The target is a VOC family protein from Demequina.

Target sequence: MASVATYLNFDGNCLEAFEFYKGIFGGEFLGEPMRMGDVPPSPGMPPLAPGEAERIMHVALETVAGHQIMGSDTMPSMGHVLRPGNTTYINLMVDTEEEARDLFTALSDGGEVEMPPTPMFWGDLYSAFTDRFQIQWMVIAPLEEELGHS

Starting nanobody, numbered sequentially along the chain: DVQLVESGGGLVQAGGSLRVSCAASGRTSSILIMGWFRQAPGKEREFVAAIFVPQGYTYYADSVKGRFTISRDSAKNTVYLQMNSLKPEDTAVYYCAAFVERLSGSRTLGKGWDYWGQGTQVTVSS

A model of the two together, with the target as the first chain:
């Protein structure tokens, strides 16, 4: 059974980020957030570094239209390097301008706005920004009040 | 239901190399970690290496670090263990295991890994 989800990486603040997203999109995490300390100990397995047991191995949340975001923390003891970049956006295409403006306001709080909600010539309200956790978003909705139609 | 099938074991001389494979089938989307364990006669099963499926992070027992490499082919749902600089002490049955996503309700600290293969024998002669 095929599906698509967006996987997000963090450097120790994954749970904080997903609590923030949960407050915005609503609902519950899909399953329990799984921590590195949930991995069963076994003979020969090196102990985790201090503080690493609390780092998130996996968490998932449904956003709009059934699309899931998933996340985890890097593990510094395993040599993982997080490289934030600018080539990927999560595009939220919602039904109304009100919903788009509400999502923009909530998600962009504490972040960096690239474009505030702006009516575009092709008929959409458009915004783009980086949130406080370095995740890049677009929020789009059709422009409302089709002038000249009843 | 996840099924794990190991292959690639055999006899090899000390200092040699061998690669074992583990093919996963069934509900593979629930797998968070795939790992390799080994058990020599008369000894308890011990951890060898693991790979975190979505992120690709790897984790090794100190006894194999620098000699063994775990890797994954996501298109084939297959995990490999490349074993270099083999020693007679590496002789064991090598088992593939999977740790899967937990349902809500509780953390299951201290529970075992959820799925295991039948094992593949690796014998290193001196």
């Amino acid at each position: 059974m095929a599906s698509v989800a967006t996987y997000l990486n963090f450097d120790g603040n994954c749970l904080e980020a997903f609590e923030f997203y949960k407050g915005i999109f609503g609902g519950e995490f899909l399953g329990e957030p799984m921590r590195m300390g949930d991995v069963p100990p076994s003979p020969g397995m090196p102990p985790l570094a201090p503080g690493e047991a609390e780092r998130i191995m996996h968490v998932a949340l449904e956003t709009v239209a059934g699309h899931q975001i998933m996340g985890s923390d890097t593990m510094p003891s395993m040599g993982h390097v997080l490289r934030p970049g600018n080539t990927t956006y999560i595009n939220l295409m919602v039904d109304t301008e009100e919903e788009a403006r509400d999502l923009f306001t909530a998600l962009s709080d504490g972040g960096e706005v690239e474009m505030p909600p702006t009516p575009m010539f092709w008929g959409d309200l458009y915004s783009a920004f980086t949130d406080r956790f370095q995740i890049q978003w677009m929020v789009i909705a059709p422009l409302e009040e089709e002038l000249g139609h009843s | 239901d996840v099924q794990l099938v190991e292959s690639g074991g055999g006899l090899v001389q000390a200092g040699g190399s061998l690669r074992v494979s583990c093919a996963a089938s069934g509900r593979t989307s629930s797998i968070l970690i795939m790992g390799w364990f080994r058990q020599a006669p008369g000894k308890e099963r011990e951890f060898v290496a693991a790979i975190f499926v979505p992120q690709g992070y790897t984790y090794y027992a100190d006894s194999v670090k620098g000699r063994f490499t775990i890797s994954r082919d996501s298109a084939k749902n297959t995990v490999y263990l490349q074993m270099n600089s083999l020693k007679p002490e590496d002789t064991a049955v090598y088992y593939c295991a999977a740790f899967v996503e937990r349902l809500s309700g509780s953390r299951t600290l201290g529970k075992g890994w959820d799925y295991w293969g039948q094992g593949t024998q690796v014998t290193v002669s001196s």

All structures and outcomes here come from computational predictions of the interface, not from measurements.

## Trial 1: Positions 106 and 107

With arginine in place of Ser106 and glutamine in place of Arg107, both in CDR3, predicted binding is flat. Arg107 forms a salt bridge with target Asp38 but also lies near target Arg35, while neither new residue holds a lasting contact. Losing an attraction and a repulsion together may even out. The starting design remains the baseline.

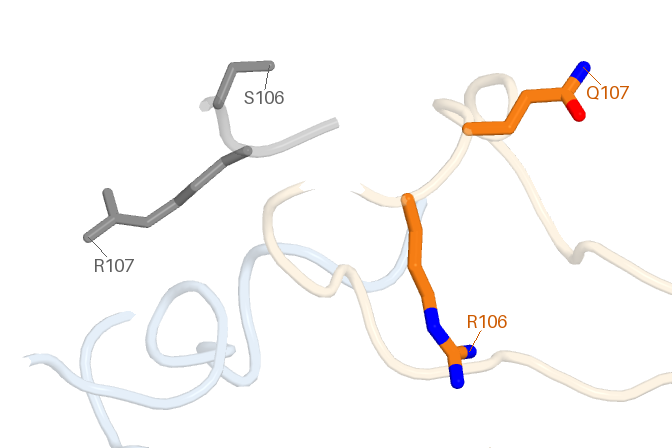
Arginine in place of Ser106 and glutamine in place of Arg107, with the old binder overlaid on the new pose: old side chains are gray, new ones orange, and target residues, blue elsewhere, are too distant to draw. Dashes in these pictures mark polar contacts in a single prediction; the description keeps to bonds found in a majority of the models.

## Trial 2: Positions 99 and 105

Carrying glycine in place of Phe99 and leucine in place of Gly105 in CDR3, the binder is predicted to attach far less firmly. Phe99 rests against target Met34, Val39, Pro40 and Met57, whereas the variant cannot be placed reliably. Stripping this hydrophobic patch of its partner could be responsible, as could crowding at position 105. Neither substitution is kept.

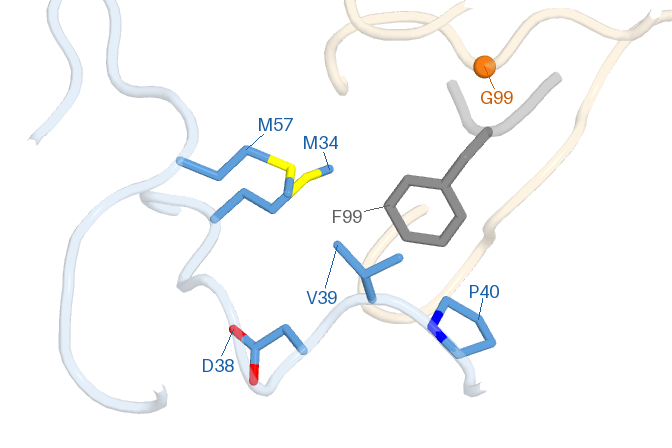
Glycine in place of Phe99, with target Met34, Val39, Pro40 and Met57.

## Trial 3: Positions 59 and 109

With asparagine in place of Tyr59 in CDR2 and isoleucine in place of Leu109 in CDR3, modelled engagement remains steady. Asparagine still touches target Pro46 and Met78 but lacks tyrosine's hydrogen bond to the Pro46 backbone. Isoleucine gives up leucine's contact with target Asp38. Neither interaction appears essential, and the baseline stands.

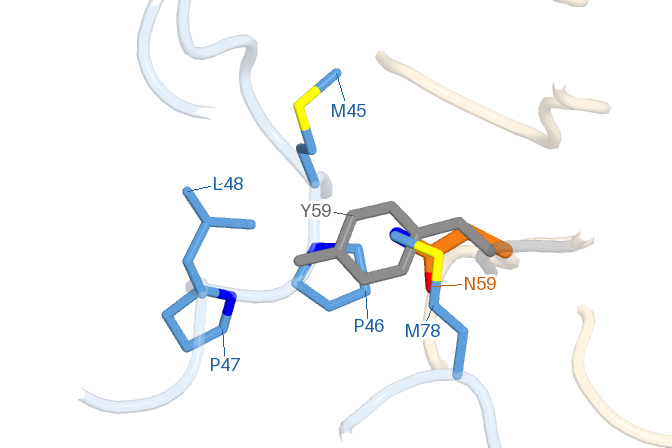
Asparagine in place of Tyr59, with target Met45, Pro46 and Met78.

## Trial 4: Position 102

Asparagine in place of Arg102 in CDR3 is expected to leave the complex about as stable as before. Both side chains lie against target Met34. The salt bridge from binder Arg107 to target Asp38 disappears, again suggesting that it contributes little overall. The baseline keeps arginine.

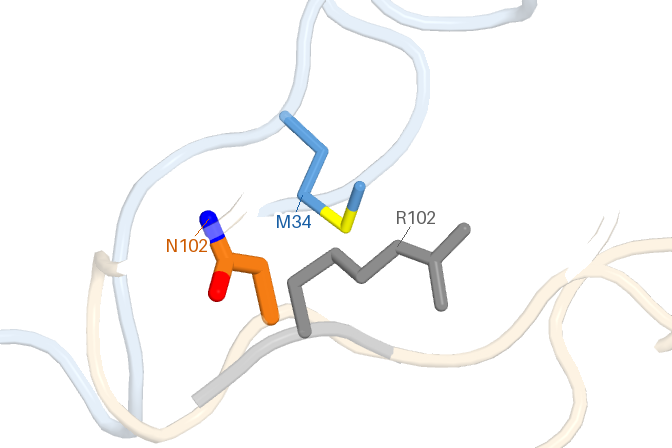
Asparagine in place of Arg102, with target Met34.

## Trial 5: Positions 104 and 106

The CDR3 variant with leucine in place of Ser104 and phenylalanine in place of Ser106 is computed to bind worse than the baseline. The serines only graze the target around Glu32, and the larger residues find no additional packing. Meanwhile, binder Gly105 loses its backbone hydrogen bond to target Glu32, and Arg107 its salt bridge. The added bulk may disturb the loop, and both serines stay.

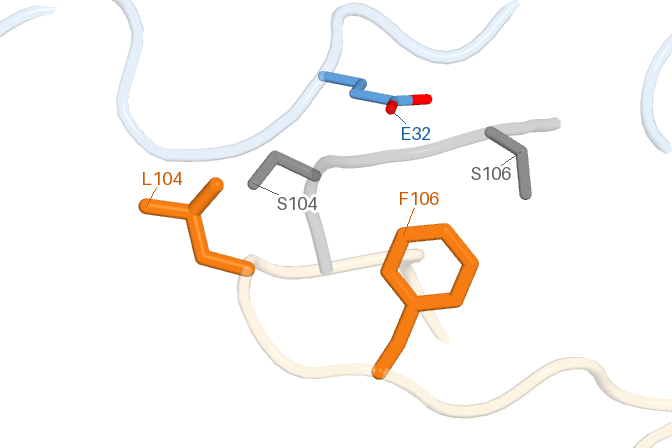
Leucine in place of Ser104 and phenylalanine in place of Ser106, with target Glu32.

## Trial 6: Position 54

For tyrosine in place of Pro54 in CDR2, predicted binding is up. Proline touches only target Tyr7, while tyrosine also reaches His58 and Met70. A broad ring plausibly suits these aromatic and sulfur-containing neighbours. Nearby, binder Tyr57 gains contacts with target Met75 and Met78, although some packing elsewhere is lost. This variant becomes the baseline.

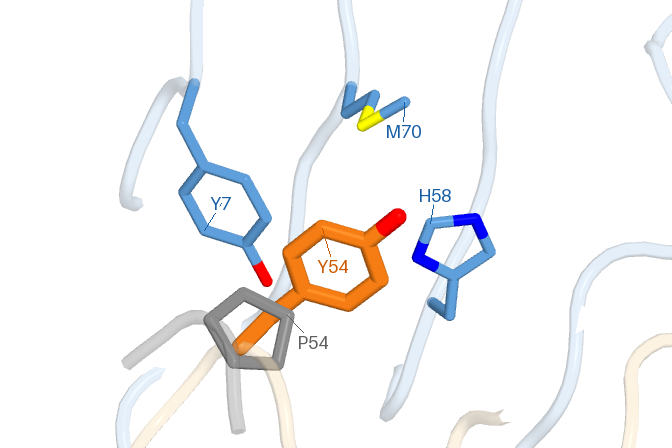
Tyrosine in place of Pro54, with target Tyr7, His58 and Met70.

## Trial 7: Positions 54 and 58

Carrying phenylalanine in place of Tyr54 and leucine in place of Thr58 in CDR2, the binder is expected to attach about as firmly. Phenylalanine retains target Tyr7, His58 and Met70 as partners, suggesting that the ring matters more than the hydroxyl. Binder position 58 only brushes target Met78 either way. The baseline is unchanged.

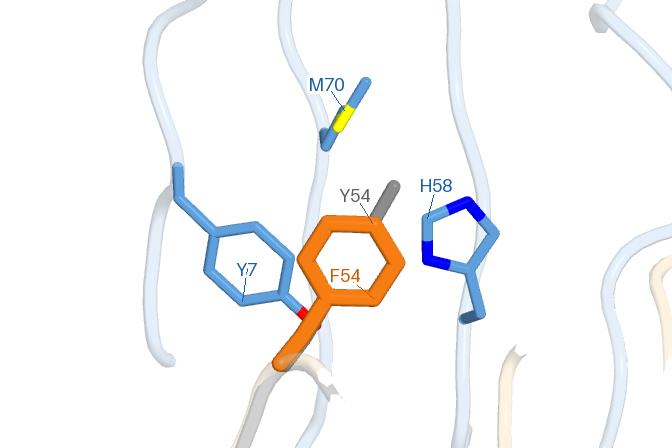
Phenylalanine in place of Tyr54, with target Tyr7, His58 and Met70.

## Trial 8: Position 101

Leucine in place of Glu101 in CDR3 gives predicted engagement comparable to the baseline. Glutamate touches and hydrogen-bonds to target His58, whereas leucine lies against target Gly31. The new packing may compensate, or the bond may offer little over bonding to water. Glu101 stays.

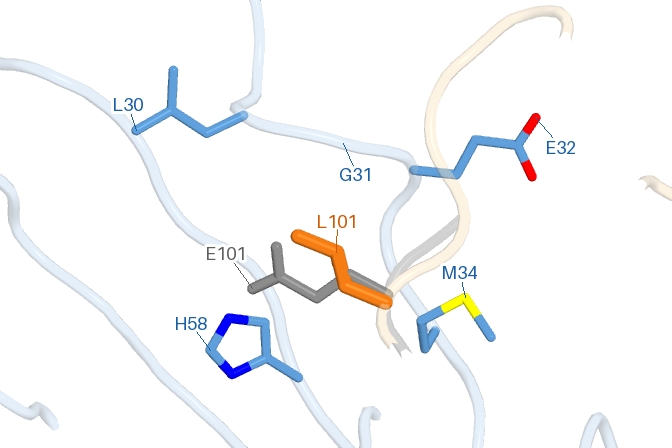
Leucine in place of Glu101, with target Gly31 and His58.

## Trial 9: Positions 54 and 106

With leucine in place of Tyr54 in CDR2 and lysine in place of Ser106 in CDR3, modelled engagement weakens. Leucine reaches target Tyr7 but not His58 or Met70, consistent with a preference for a large ring. However, the backbone hydrogen bond that Ser106 makes to target Glu32 in this baseline also disappears, so the cause is not isolated. Both substitutions are dropped.

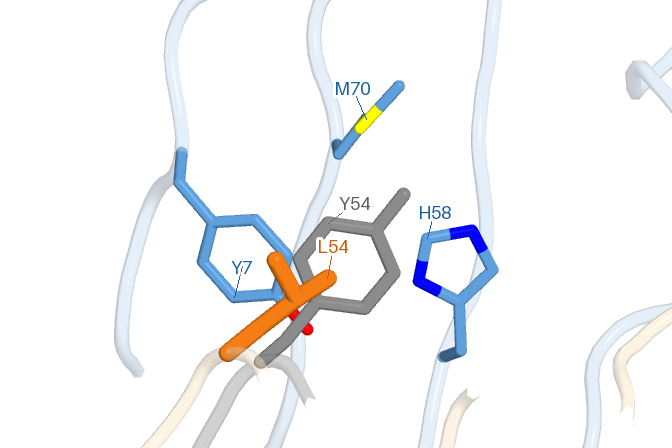
Leucine in place of Tyr54, with target Tyr7, His58 and Met70.

## Trial 10: Positions 52 and 54

Tryptophan in place of Phe52 and serine in place of Tyr54, both in CDR2, are together expected to weaken the complex. Tryptophan keeps target Met36 and trades Met57 for Met78, while serine touches only target Tyr7. Shorter reach at position 54 is again a plausible cause, though tryptophan may contribute. The baseline stands.

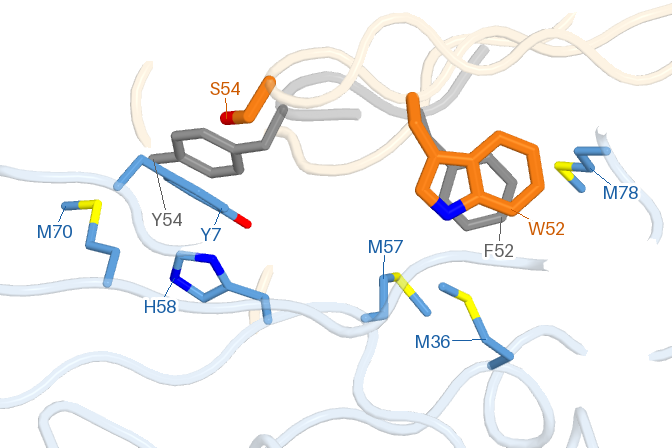
Tryptophan in place of Phe52 and serine in place of Tyr54, with target Tyr7, Met36, Met57, His58, Met70 and Met78.

## Trial 11: Position 32

The variant with arginine in place of Leu32 in CDR1 is computed to bind worse. Both residues contact target Met34 and His58, but arginine brings a charge to a largely nonpolar spot, which probably carries a cost in shedding water. Binder Glu101 also loses its hydrogen bond to target His58. Leucine is retained.

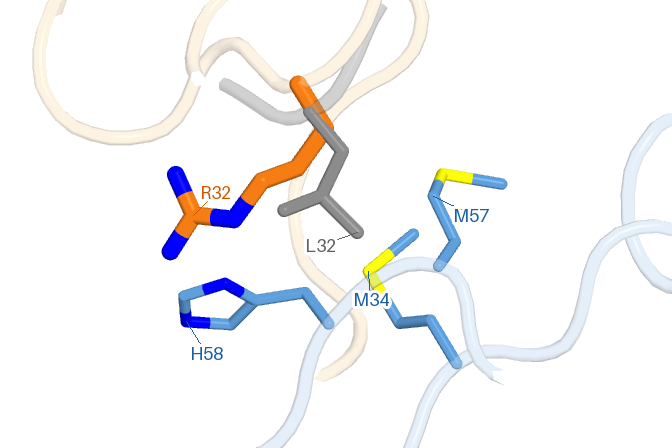
Arginine in place of Leu32, with target Met34, Met57 and His58.

## Trial 12: Positions 57 and 110

With tryptophan in place of Tyr57 in CDR2 and arginine in place of Gly110 in CDR3, predicted binding rises. Tryptophan gives up a hydrogen bond to the target Met75 backbone but still packs against Met75 and Met78. It also reaches target Thr74 and His80, hydrogen-bonding to the latter. Arg110 only skims target Met34 and Pro40, where glycine has no stable contact. The larger ring seems the likelier contributor, but neither substitution is tested alone. Both enter the baseline.

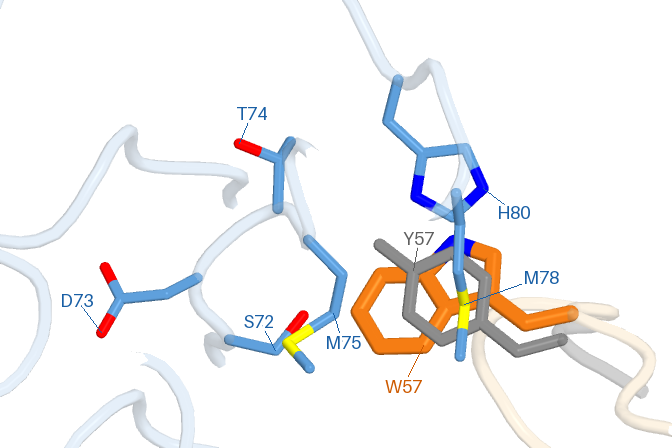
Tryptophan in place of Tyr57, with target Thr74, Met75, Met78 and His80.

## Trial 13: Position 34

Carrying threonine in place of its own Met34 in CDR1, the binder is predicted to hold on with similar firmness. Neither side chain makes sustained contact with the target, which probably explains the indifference. Methionine stays.

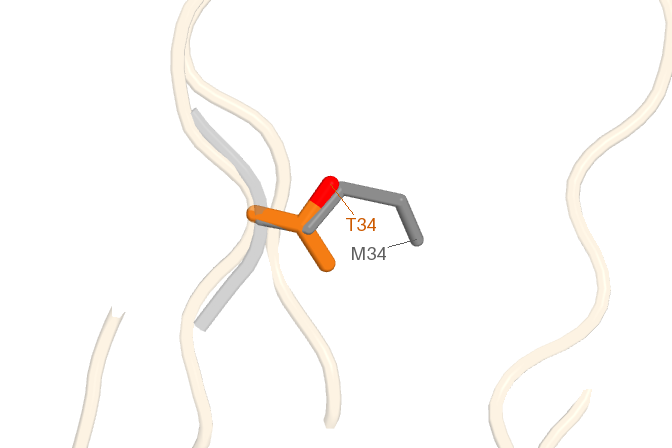
Threonine in place of binder Met34, with no target residue near enough to draw.

## Trial 14: Positions 54 and 57

Histidine in place of Tyr54 and valine in place of Trp57 in CDR2 reduce predicted engagement relative to the baseline. Histidine keeps target Tyr7 and His58 but misses Met70. Valine still touches target Met78 and His80 but loses Thr74, Met75 and the hydrogen bond. The smaller side chains probably cover too little surface, though their separate effects are unknown. Neither is kept.

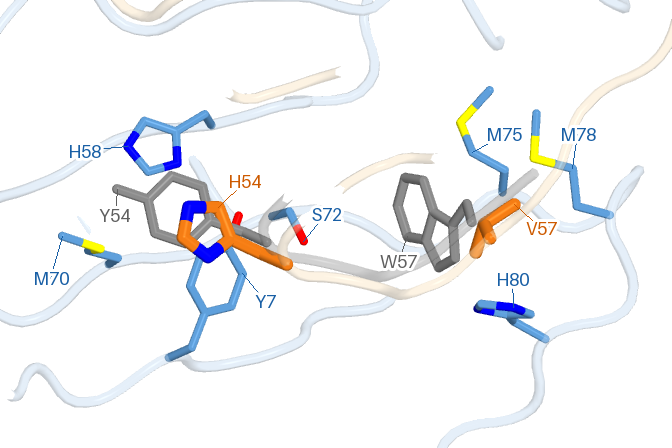
Histidine in place of Tyr54 and valine in place of Trp57, with target Tyr7, His58, Met70, Met75, Met78 and His80.

## Trial 15: Positions 99 and 104

With leucine in place of Phe99 and proline in place of Ser104 in CDR3, modelled engagement strengthens. Leucine keeps target Val39 and Pro40 but releases Met34, while binder Arg110 settles against target Met34 and Pro40. Proline adds target Leu30 to serine's contact with Gly31 and may stiffen the loop. This repacking appears to outweigh lost CDR2 contacts with target Ser72 and Thr74. The pair joins the baseline, with no way to credit either alone.

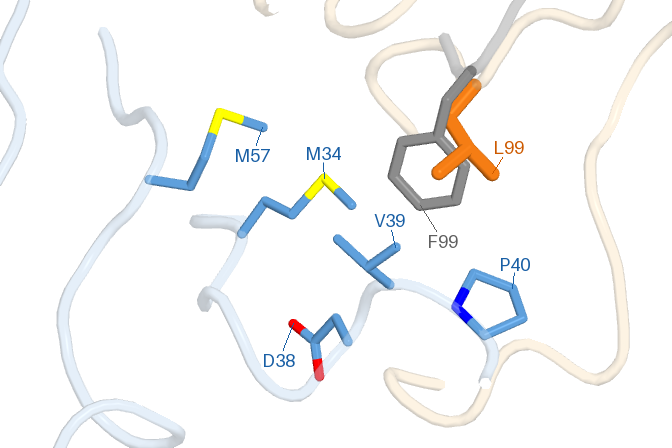
Leucine in place of Phe99, with target Met34, Val39 and Pro40.

## Trial 16: Position 59

Glutamate in place of Tyr59 in CDR2 is expected to leave the strength of the complex essentially unchanged. Tyrosine leans on target Met78, while glutamate only grazes Pro46 and Met78. Together with the earlier asparagine, this suggests a tolerant position. The baseline keeps tyrosine.

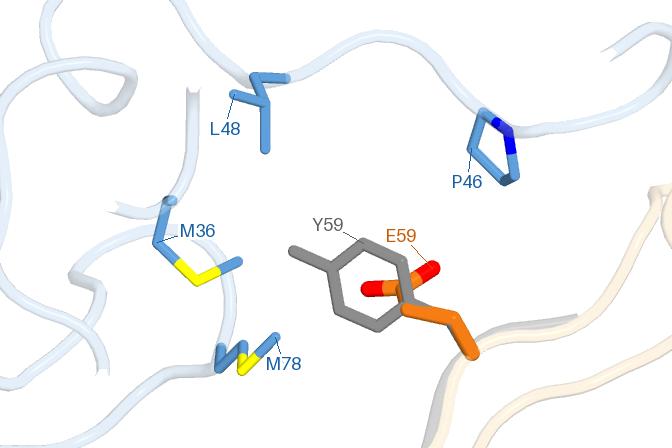
Glutamate in place of Tyr59, with target Pro46 and Met78.

## The resulting design

The best design comes from trial 15 and carries Tyr54, Trp57, Leu99, Pro104 and Arg110. It is predicted to bind far better than the start, and its interface is modelled with confidence.

Final sequence: DVQLVESGGGLVQAGGSLRVSCAASGRTSSILIMGWFRQAPGKEREFVAAIFVYQGWTYYADSVKGRFTISRDSAKNTVYLQMNSLKPEDTAVYYCAALVERLPGSRTLRKGWDYWGQGTQVTVSS

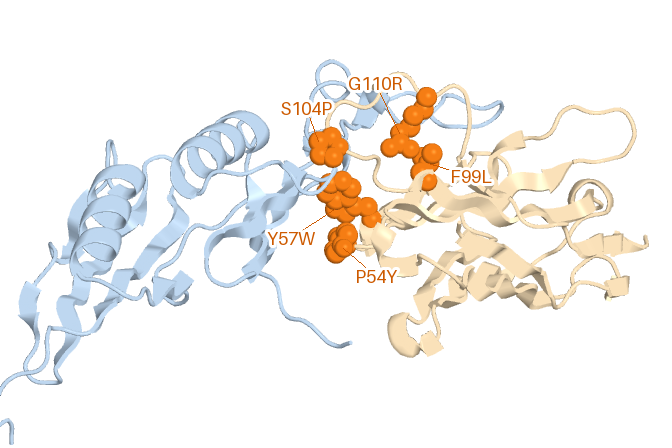
The whole final complex, with the target pale blue, the binder pale orange and side chains that differ from the start as orange spheres.

## What the target wants

The predictions favor hydrophobic and aromatic packing across this methionine-rich surface. The clearest preference is for tyrosine or phenylalanine at binder position 54, spanning target Tyr7, His58 and Met70. Evidence from paired substitutions supports tryptophan at 57 against target Met75, Met78 and His80, introduced with Arg110. It also supports leucine at 99 against target Val39 and Pro40, together with proline at 104 beside target Leu30 and Gly31.

Binder Leu32 and Phe52 supply further nonpolar contacts. Gln55 hydrogen-bonds to target Tyr7 and the Met57 backbone, and framework Phe47 lies along the target loop from Pro43 to Pro46, though neither binder residue is varied. Positions 59, 101, 102 and 107 tolerate the replacements tried, even where polar bonds are lost.

The predictions argue against arginine at 32 and, less directly, against smaller residues at 54 and 57, glycine at 99 combined with leucine at 105, and bulky hydrophobic residues at both 104 and 106.